The target is a polymerase beta nucleotidyltransferase domain-containing protein.

Target sequence: MTCDSRVQPLLRNIVEQAKGDATILAVMLFGSTARGEQHPDSDVDICLVLEPGTYAPEVLMDTRLGYLAAFPADIQIFQQLPIYIRQRVLKEGKVLWCRDEDALYDLAWRTVQAFDDFKPLYDRYLDEVARDRP

Starting antibody Fv, with heavy (HC) and light (LC) chains each numbered sequentially: VH: QVQLVQSGAEVKKPGSSVKVSCKASGGSFSKYIYSWVRQAPGQGLEWMGGILSFLDKINYAQKFQGRVTITADESTSTAYMELSSLRSEDTAVYYCARALGISIQKNGMGVWGQGTMVTVSS VL: QSVLTQPPSVSGAPGQRVTISCTGGNSDGEALLGVHWYQQLPGAAPKLLIYGDDKRASGVPDRFSGSQSGTSASLAITGLQADDEADYYCQSTDVFSGREFFGGGTQLTVL

The two are predicted to dock like this:
Amino acid sequence: MTCDSRVQPLLRNIVEQAKGDATILAVMLFGSTARGEQHPDSDVDICLVLEPGTYAPEVLMDTRLGYLAAFPADIQIFQQLPIYIRQRVLKEGKVLWCRDEDALYDLAWRTVQAFDDFKPLYDRYLDEVARDRP
Amino acid sequence: QVQLVQSGAEVKKPGSSVKVSCKASGGSFSKYIYSWVRQAPGQGLEWMGGILSFLDKINYAQKFQGRVTITADESTSTAYMELSSLRSEDTAVYYCARALGISIQKNGMGVWGQGTMVTVSS
Amino acid sequence: QSVLTQPPSVSGAPGQRVTISCTGGNSDGEALLGVHWYQQLPGAAPKLLIYGDDKRASGVPDRFSGSQSGTSASLAITGLQADDEADYYCQSTDVFSGREFFGGGTQLTVL
């Protein structure tokens, strides 16, 4: 009857596929849907968190495209995101499922540490851009 | 084994604020969600909000949005809940509770404080 | 806004089996995602019994079990004992808002 009634089966189906894919550590919901601000026309934003490891960029993209083809949702790969977006996904998102909570915690902790190292440099850049000097 | 110890009972006047503390011991503090749940006399449990401190990740129940502030101090392993603009119907026992992991959805609230009675009377 | 509905009371004789239902309210077609059950003895803080629909918390005897189907979940207690007399709450998470919500509670009386 409503957009909400279609979203729960979608999320369940994404999680079920991720459970069968050993490279996926966690499935996260983010964006307006995660904040409870979903509009009927809003996209469902999903971030797939892969197990720690070294992946060719093509493998990450193939994983993303596979989920995009299968599900009517915006699919992102956590390891493809810039650090400030990763931190935002972790802060604002909801963990729908994870394979190993200790591994996810370690990844989240490292992401926060990396963001903390990055944030002073990024703030300095924004301050420089905001000054009216080329 | 983690334990949650809350601050003592409080008596407050309508219109004032109360801040309840919840000190965690016996484990890591920052990696768990700490929730606040209240129970009015003879009533059921009511979730107020929660915090995951290392991410600065805070969520409030809609009913309390604008009146409740949840914070944490990692250096003292203490979570706080402040409720403002108190009314007589805010008279309740306030519990803190810790999730067993990052997600309450998967893990529930496995560790509970002893509760703090807050009485709001004119 | 999500609502969990529980019967206000249930009763059973010692040794019997009782079930306590927990049904999602106002959301069309919404399945419950991760239902947890809590026991609250008189004068005590709640205690987690069942998490993630059917997993027993540490120290909870196997005569307590949980199940979930669609918009409904159930707590079953077999071999009912006098000290099972308590209030029981179900709880779940609204996936969209990340907000937690409890059922209204069920008072179990052991006759």

Every structure and change in binding here comes from computation, not measurement.

Step 1. HC F54 packs against target Y105, A108, W109 and V112, LC E30 hydrogen-bonds to target Q8, and LC F96 touches target D4 and V7. Would you keep or drop a variant with HC F54W, LC E30T and LC F96N?

Prediction: Drop it; modelled binding suffers badly. No reliable pose emerges. Tryptophan may crowd the F54 site, but any of the mutations could be responsible.

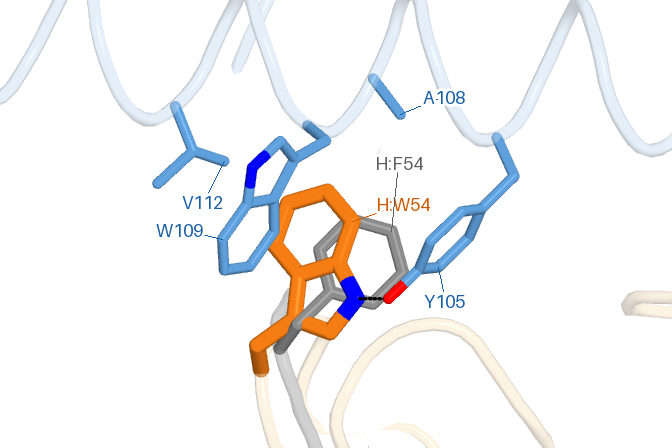
HC F54W, old side chain gray and new orange, with target Y105, A108, W109 and V112 in blue. Only one of the repeated predictions is pictured each time, with dashes for its possible hydrogen bonds; the text follows the consensus of the predictions, so the two can differ.

Step 2. HC S28 has no lasting contact, while HC K31 rests on target Y105. Will the target be bound less tightly after HC S28T and K31R?

Prediction: No, more tightly, and this becomes the best design so far. HC R31 keeps the Y105 contact and adds a salt bridge to target D102. Since HC T28 makes no steady contact, arginine's longer reach is the likelier cause, though neither mutation is tested alone.

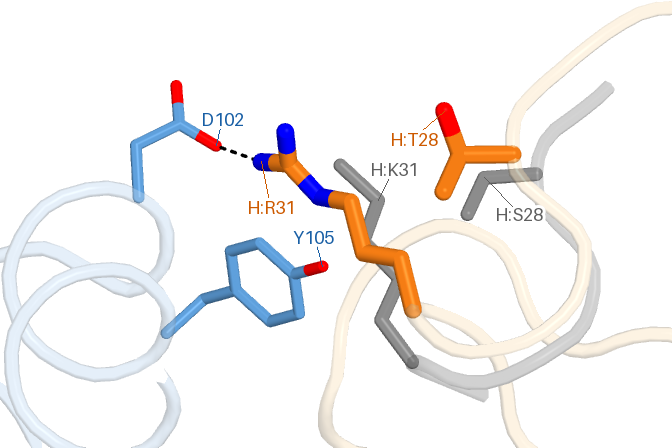
HC K31R and S28T with target D102 and Y105.

Step 3. HC S30 grazes target Y105 and W109, HC L55 lies against target L90, and LC F96 now touches target C3, Q8 and L11. Rate HC S30Y, HC L55Y and LC F96I together: helps, hurts, or neutral?

Prediction: Hurts greatly, so the variant is dropped. Its pose is uncertain, but reshaping two hydrophobic contacts may spoil the fit.

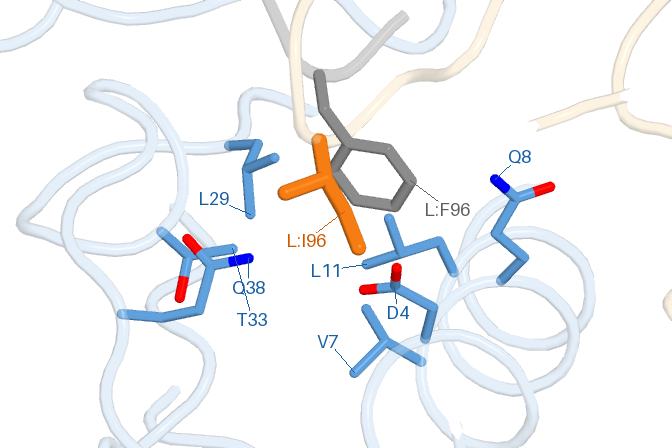
LC F96I with target residues including D4, V7, Q8 and L11.

Step 4. HC S30 skims target Y105 and W109, HC L55 meets target L90, and LC E30 now lacks a steady partner. Would you keep HC S30E, HC L55R and LC E30Y?

Prediction: Drop them; expected binding falls sharply. No dependable pose is found. One plausible cost is placing charged arginine against nonpolar target L90.

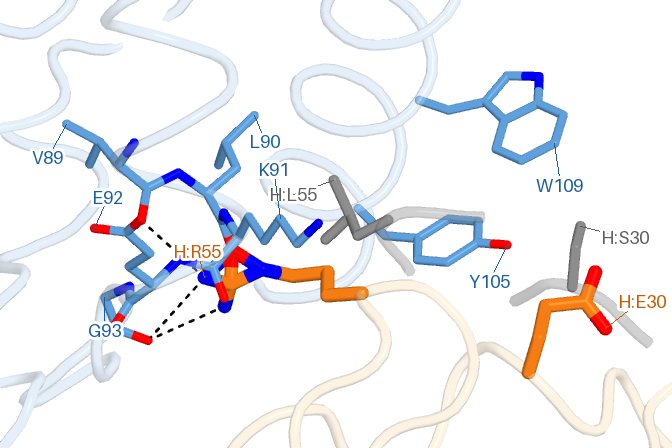
HC L55R and S30E with target residues including L90, K91, Y105 and W109.

Step 5. HC S30 only brushes target Y105 and W109, and LC G29 and E30 have no stable contacts. Do HC S30Y, LC G29M and LC E30Y loosen binding?

Prediction: No, it stays about as tight, and none is retained. HC Y30 packs against both aromatics and hydrogen-bonds to target Y105. The LC M29 backbone hydrogen-bonds to target Q8, which LC Y30 grazes. Why these additions bring no gain is unclear.

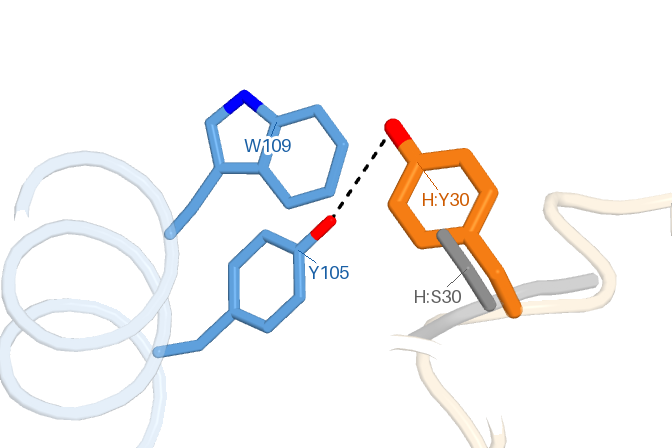
HC S30Y with target Y105 and W109.

Step 6. HC N107 hydrogen-bonds to target E101, while LC G29 and L33 lack steady partners. Is HC N107Y with LC G29R and L33G helpful, harmful or neutral?

Prediction: Neutral, so it is set aside. The pose shifts, HC Y107 packs against target E101 without the hydrogen bond, and LC D28 gains a salt bridge to target R12. Loss and gain may cancel.

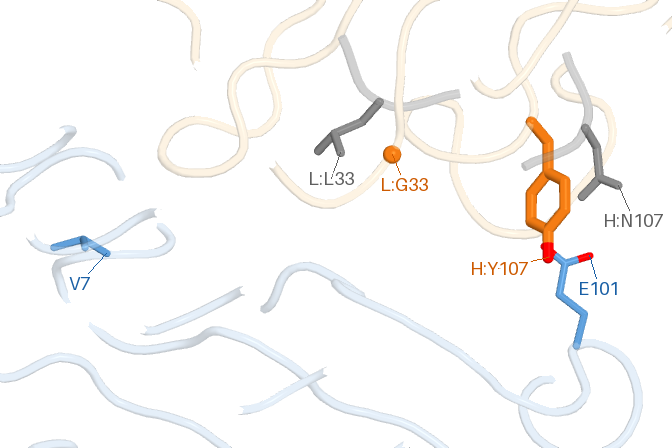
HC N107Y and LC L33G with target V7 and E101.

Step 7. HC L55 sits against target L90, and LC D28 just reaches target T2. Would you keep or drop HC L55S with LC D28N?

Prediction: Drop it; computed binding is far weaker, with no trustworthy pose. Variants with tyrosine, arginine or serine at HC 55 all fare badly, suggesting that leucine's size and nonpolar character both matter, although each carries other mutations.

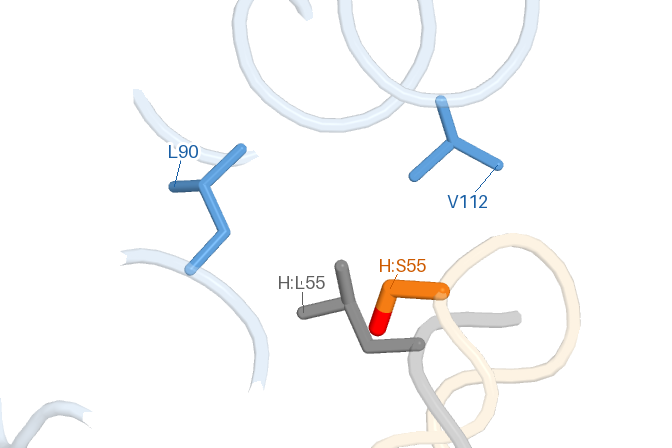
HC L55S with target L90 and V112.

Step 8. LC V95 touches target L96, and LC G98 has no regular contact. Will LC V95L and G98I weaken the hold on the target?

Prediction: No, it is about equally tight; neither is kept. In a shifted pose, LC L95 meets target E101 and HC K106 forms a salt bridge to target D102. Those gains may be offset as HC R31 leaves target Y105 and HC N107 loses its hydrogen bond.

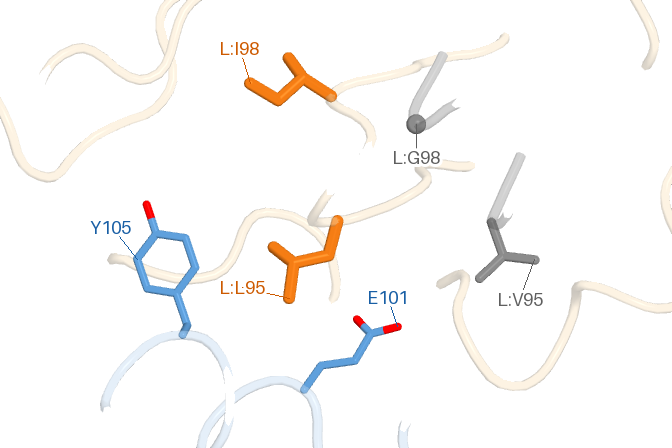
LC V95L and G98I with target E101 and Y105, the old binder overlaid on the new pose.

Step 9. HC Q105 lightly touches target V95 and L96, while LC E30 has no steady partner. Rate HC Q105I with LC E30L: helps, hurts, or neutral?

Prediction: Neutral; the best design so far stands. The binder moves, HC I105 packs against target L96, and the LC L30 backbone hydrogen-bonds to target Q8. Losses elsewhere, including the HC K57 bond to the target K91 backbone, may balance this.

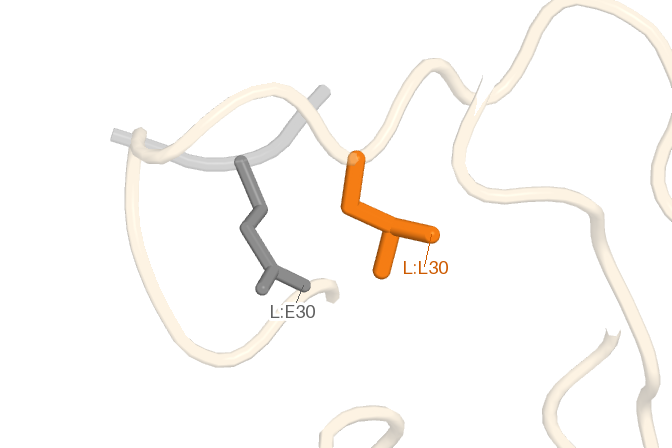
LC E30L, the old binder overlaid on the new pose, with no target residue near enough to draw.

Step 10. HC K57 hydrogen-bonds to the target backbone at L90, K91 and G93. HC G101 grazes target E101, to which HC N107 hydrogen-bonds. Is a variant with HC K57M, G101S and N107Y worth keeping?

Prediction: No; modelled binding suffers heavily, and the pose is unresolved. Methionine cannot donate lysine's hydrogen bonds, making K57M a likely cause. N107Y is tolerated in step 6, but G101S could also disturb its loop.

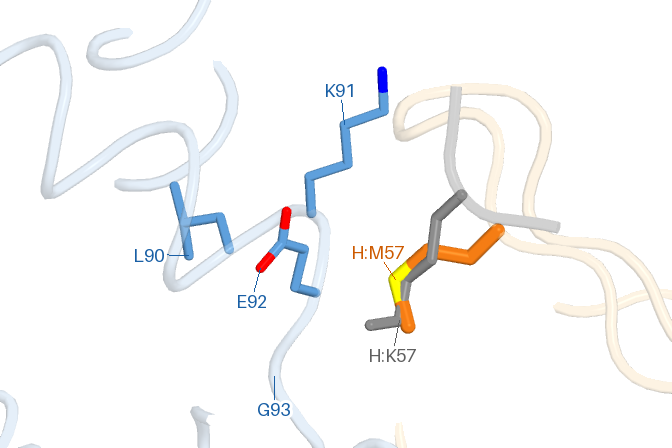
HC K57M with target L90, K91, E92 and G93.

Step 11. HC R31 pairs with target D102 and rests on Y105, while HC S103 contacts target E101. Will the target be bound less tightly after HC R31S and S103N?

Prediction: Yes, less tightly, so both are discarded. There is no reliable pose to inspect. Serine cannot form the salt bridge, an explanation consistent with step 2, but the larger asparagine may also fit poorly.

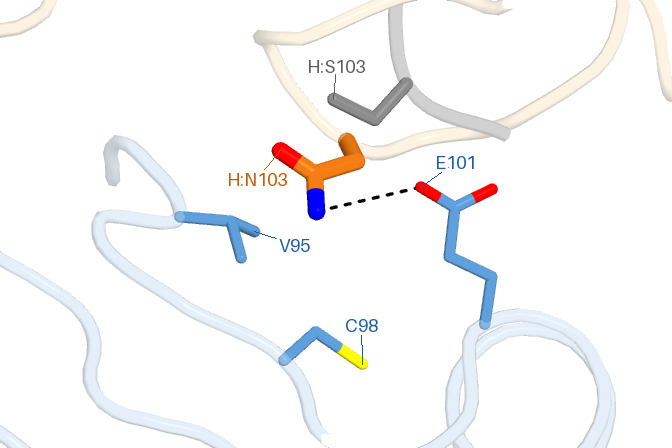
HC S103N with target V95, C98 and E101.

Step 12. HC F54 covers target Y105, A108, W109 and V112, HC I102 touches target E101 and Y105, and LC G98 lacks a lasting contact. How would you rate HC F54I, HC I102N and LC G98E together?

Prediction: They hurt severely and are dropped. No convincing pose forms. Removing an aromatic ring and making a nonpolar side chain polar probably undermines packing on the target helix, though the effects cannot be separated.

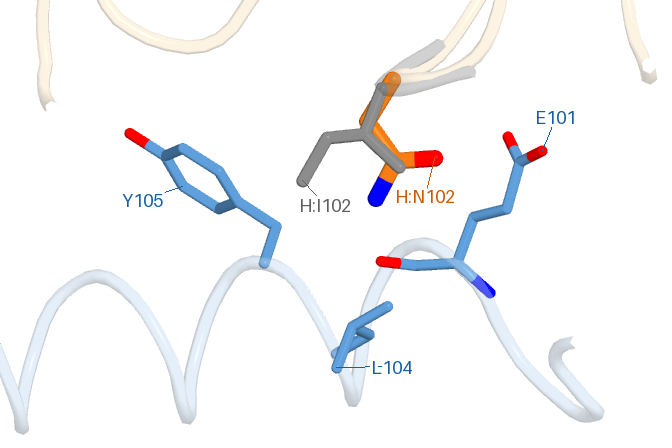
HC I102N with target E101, L104 and Y105, the variant overlaid on the earlier design's pose.

Step 13. HC Q105 brushes target V95 and L96, HC K106 hydrogen-bonds to the target C98 backbone and touches E101, and LC E30 has no stable contact. Would you keep or drop HC Q105I, HC K106E and LC E30I?

Prediction: Keep them; expected binding improves greatly, giving a new best design so far. The pose shifts, HC I105 packs against target L96 and W97, and HC I104 makes a backbone-to-backbone hydrogen bond with target V95. The HC I102 backbone also bonds to target E101, while HC F54 loses target V112. HC E106 and LC I30 make only glancing contact.

A closer fit along the target's hydrophobic strand may explain the gain. Q105I brings no benefit alongside LC E30L in step 9, so K106E, E30I or the combination seems necessary.

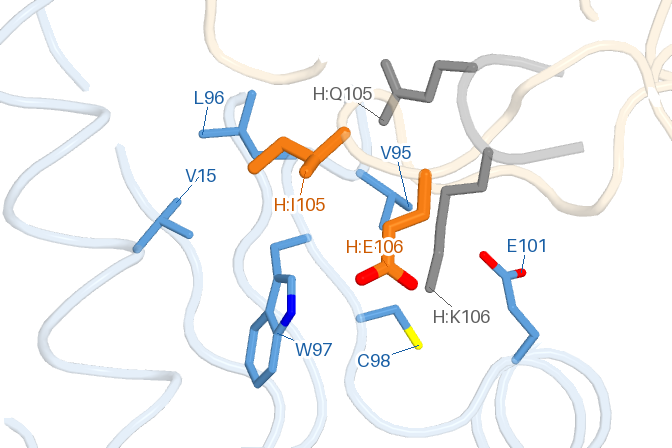
HC K106E and Q105I with target residues including V95, L96, W97, C98 and E101.

Step 14. Neither HC L100 nor LC K55 touches the target consistently. Does binding weaken with HC L100Q and LC K55E?

Prediction: No, it remains much the same, and neither is adopted. HC Q100 just reaches target E101, LC E55 finds no partner, and nearby HC contacts rearrange a little. Both positions seem peripheral.

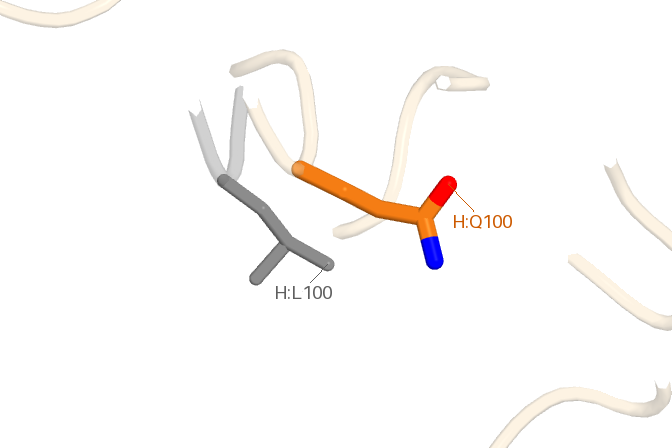
HC L100Q, with no target residue near enough to draw.

Step 15. HC I58 and LC K55 both lack steady target contacts. Rate HC I58T with LC K55E: helps, hurts, or neutral?

Prediction: Neutral, so neither is carried forward. The new side chains do not engage the target either, which probably explains why even a charge reversal is tolerated.

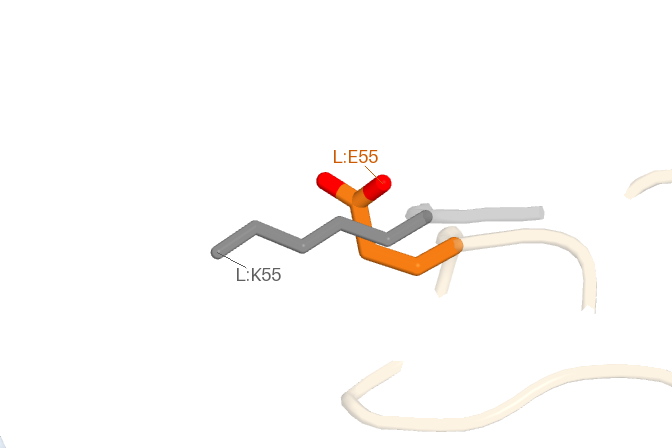
LC K55E, with no target residue close enough to show.

The best design overall comes from step 13. It carries HC S28T, K31R, Q105I and K106E plus LC E30I, has a confidently modelled interface, and is predicted to bind far better than the start.

Final sequence: VH: QVQLVQSGAEVKKPGSSVKVSCKASGGTFSRYIYSWVRQAPGQGLEWMGGILSFLDKINYAQKFQGRVTITADESTSTAYMELSSLRSEDTAVYYCARALGISIIENGMGVWGQGTMVTVSS VL: QSVLTQPPSVSGAPGQRVTISCTGGNSDGIALLGVHWYQQLPGAAPKLLIYGDDKRASGVPDRFSGSQSGTSASLAITGLQADDEADYYCQSTDVFSGREFFGGGTQLTVL

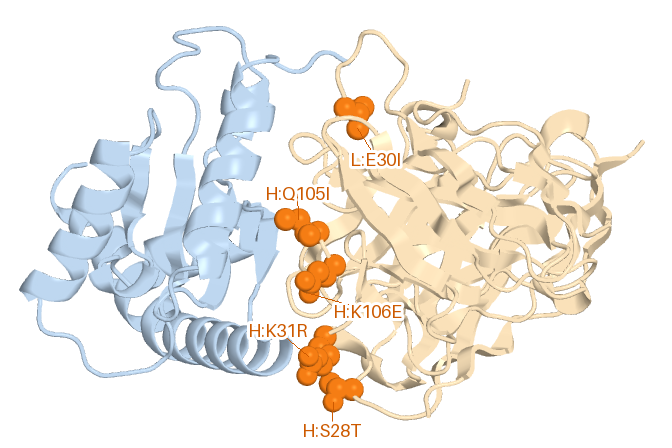
The whole final complex, target pale blue and binder pale orange, with side chains that differ from the start as orange spheres.

The predictions favor a binder that grips both a helix and a strand of this target. On the helix, they favor phenylalanine at HC 54 against target Y105, A108 and W109, and arginine at HC 31 to reach target D102. Around target L90 to G93, they favor leucine at HC 55 for packing, an acid at HC 56 to pair with target K91, and lysine at HC 57 for backbone hydrogen bonds.

Along target strand K94 to W97, the preferred arrangement has isoleucines at HC 102, 104 and 105 and a small serine at HC 103, supported by backbone hydrogen bonds to target V95 and E101. Nonpolar LC V95 adds packing against target L96, as does aromatic LC F96 against target C3 and V7.

The predictions argue against resizing HC F54, replacing HC L55 or LC F96, making HC I102 polar, or removing the positive charge at HC 31 or 57, although each warning rests on combined mutations. Extra contacts at the rim, such as those of HC Y30, need not improve predicted binding.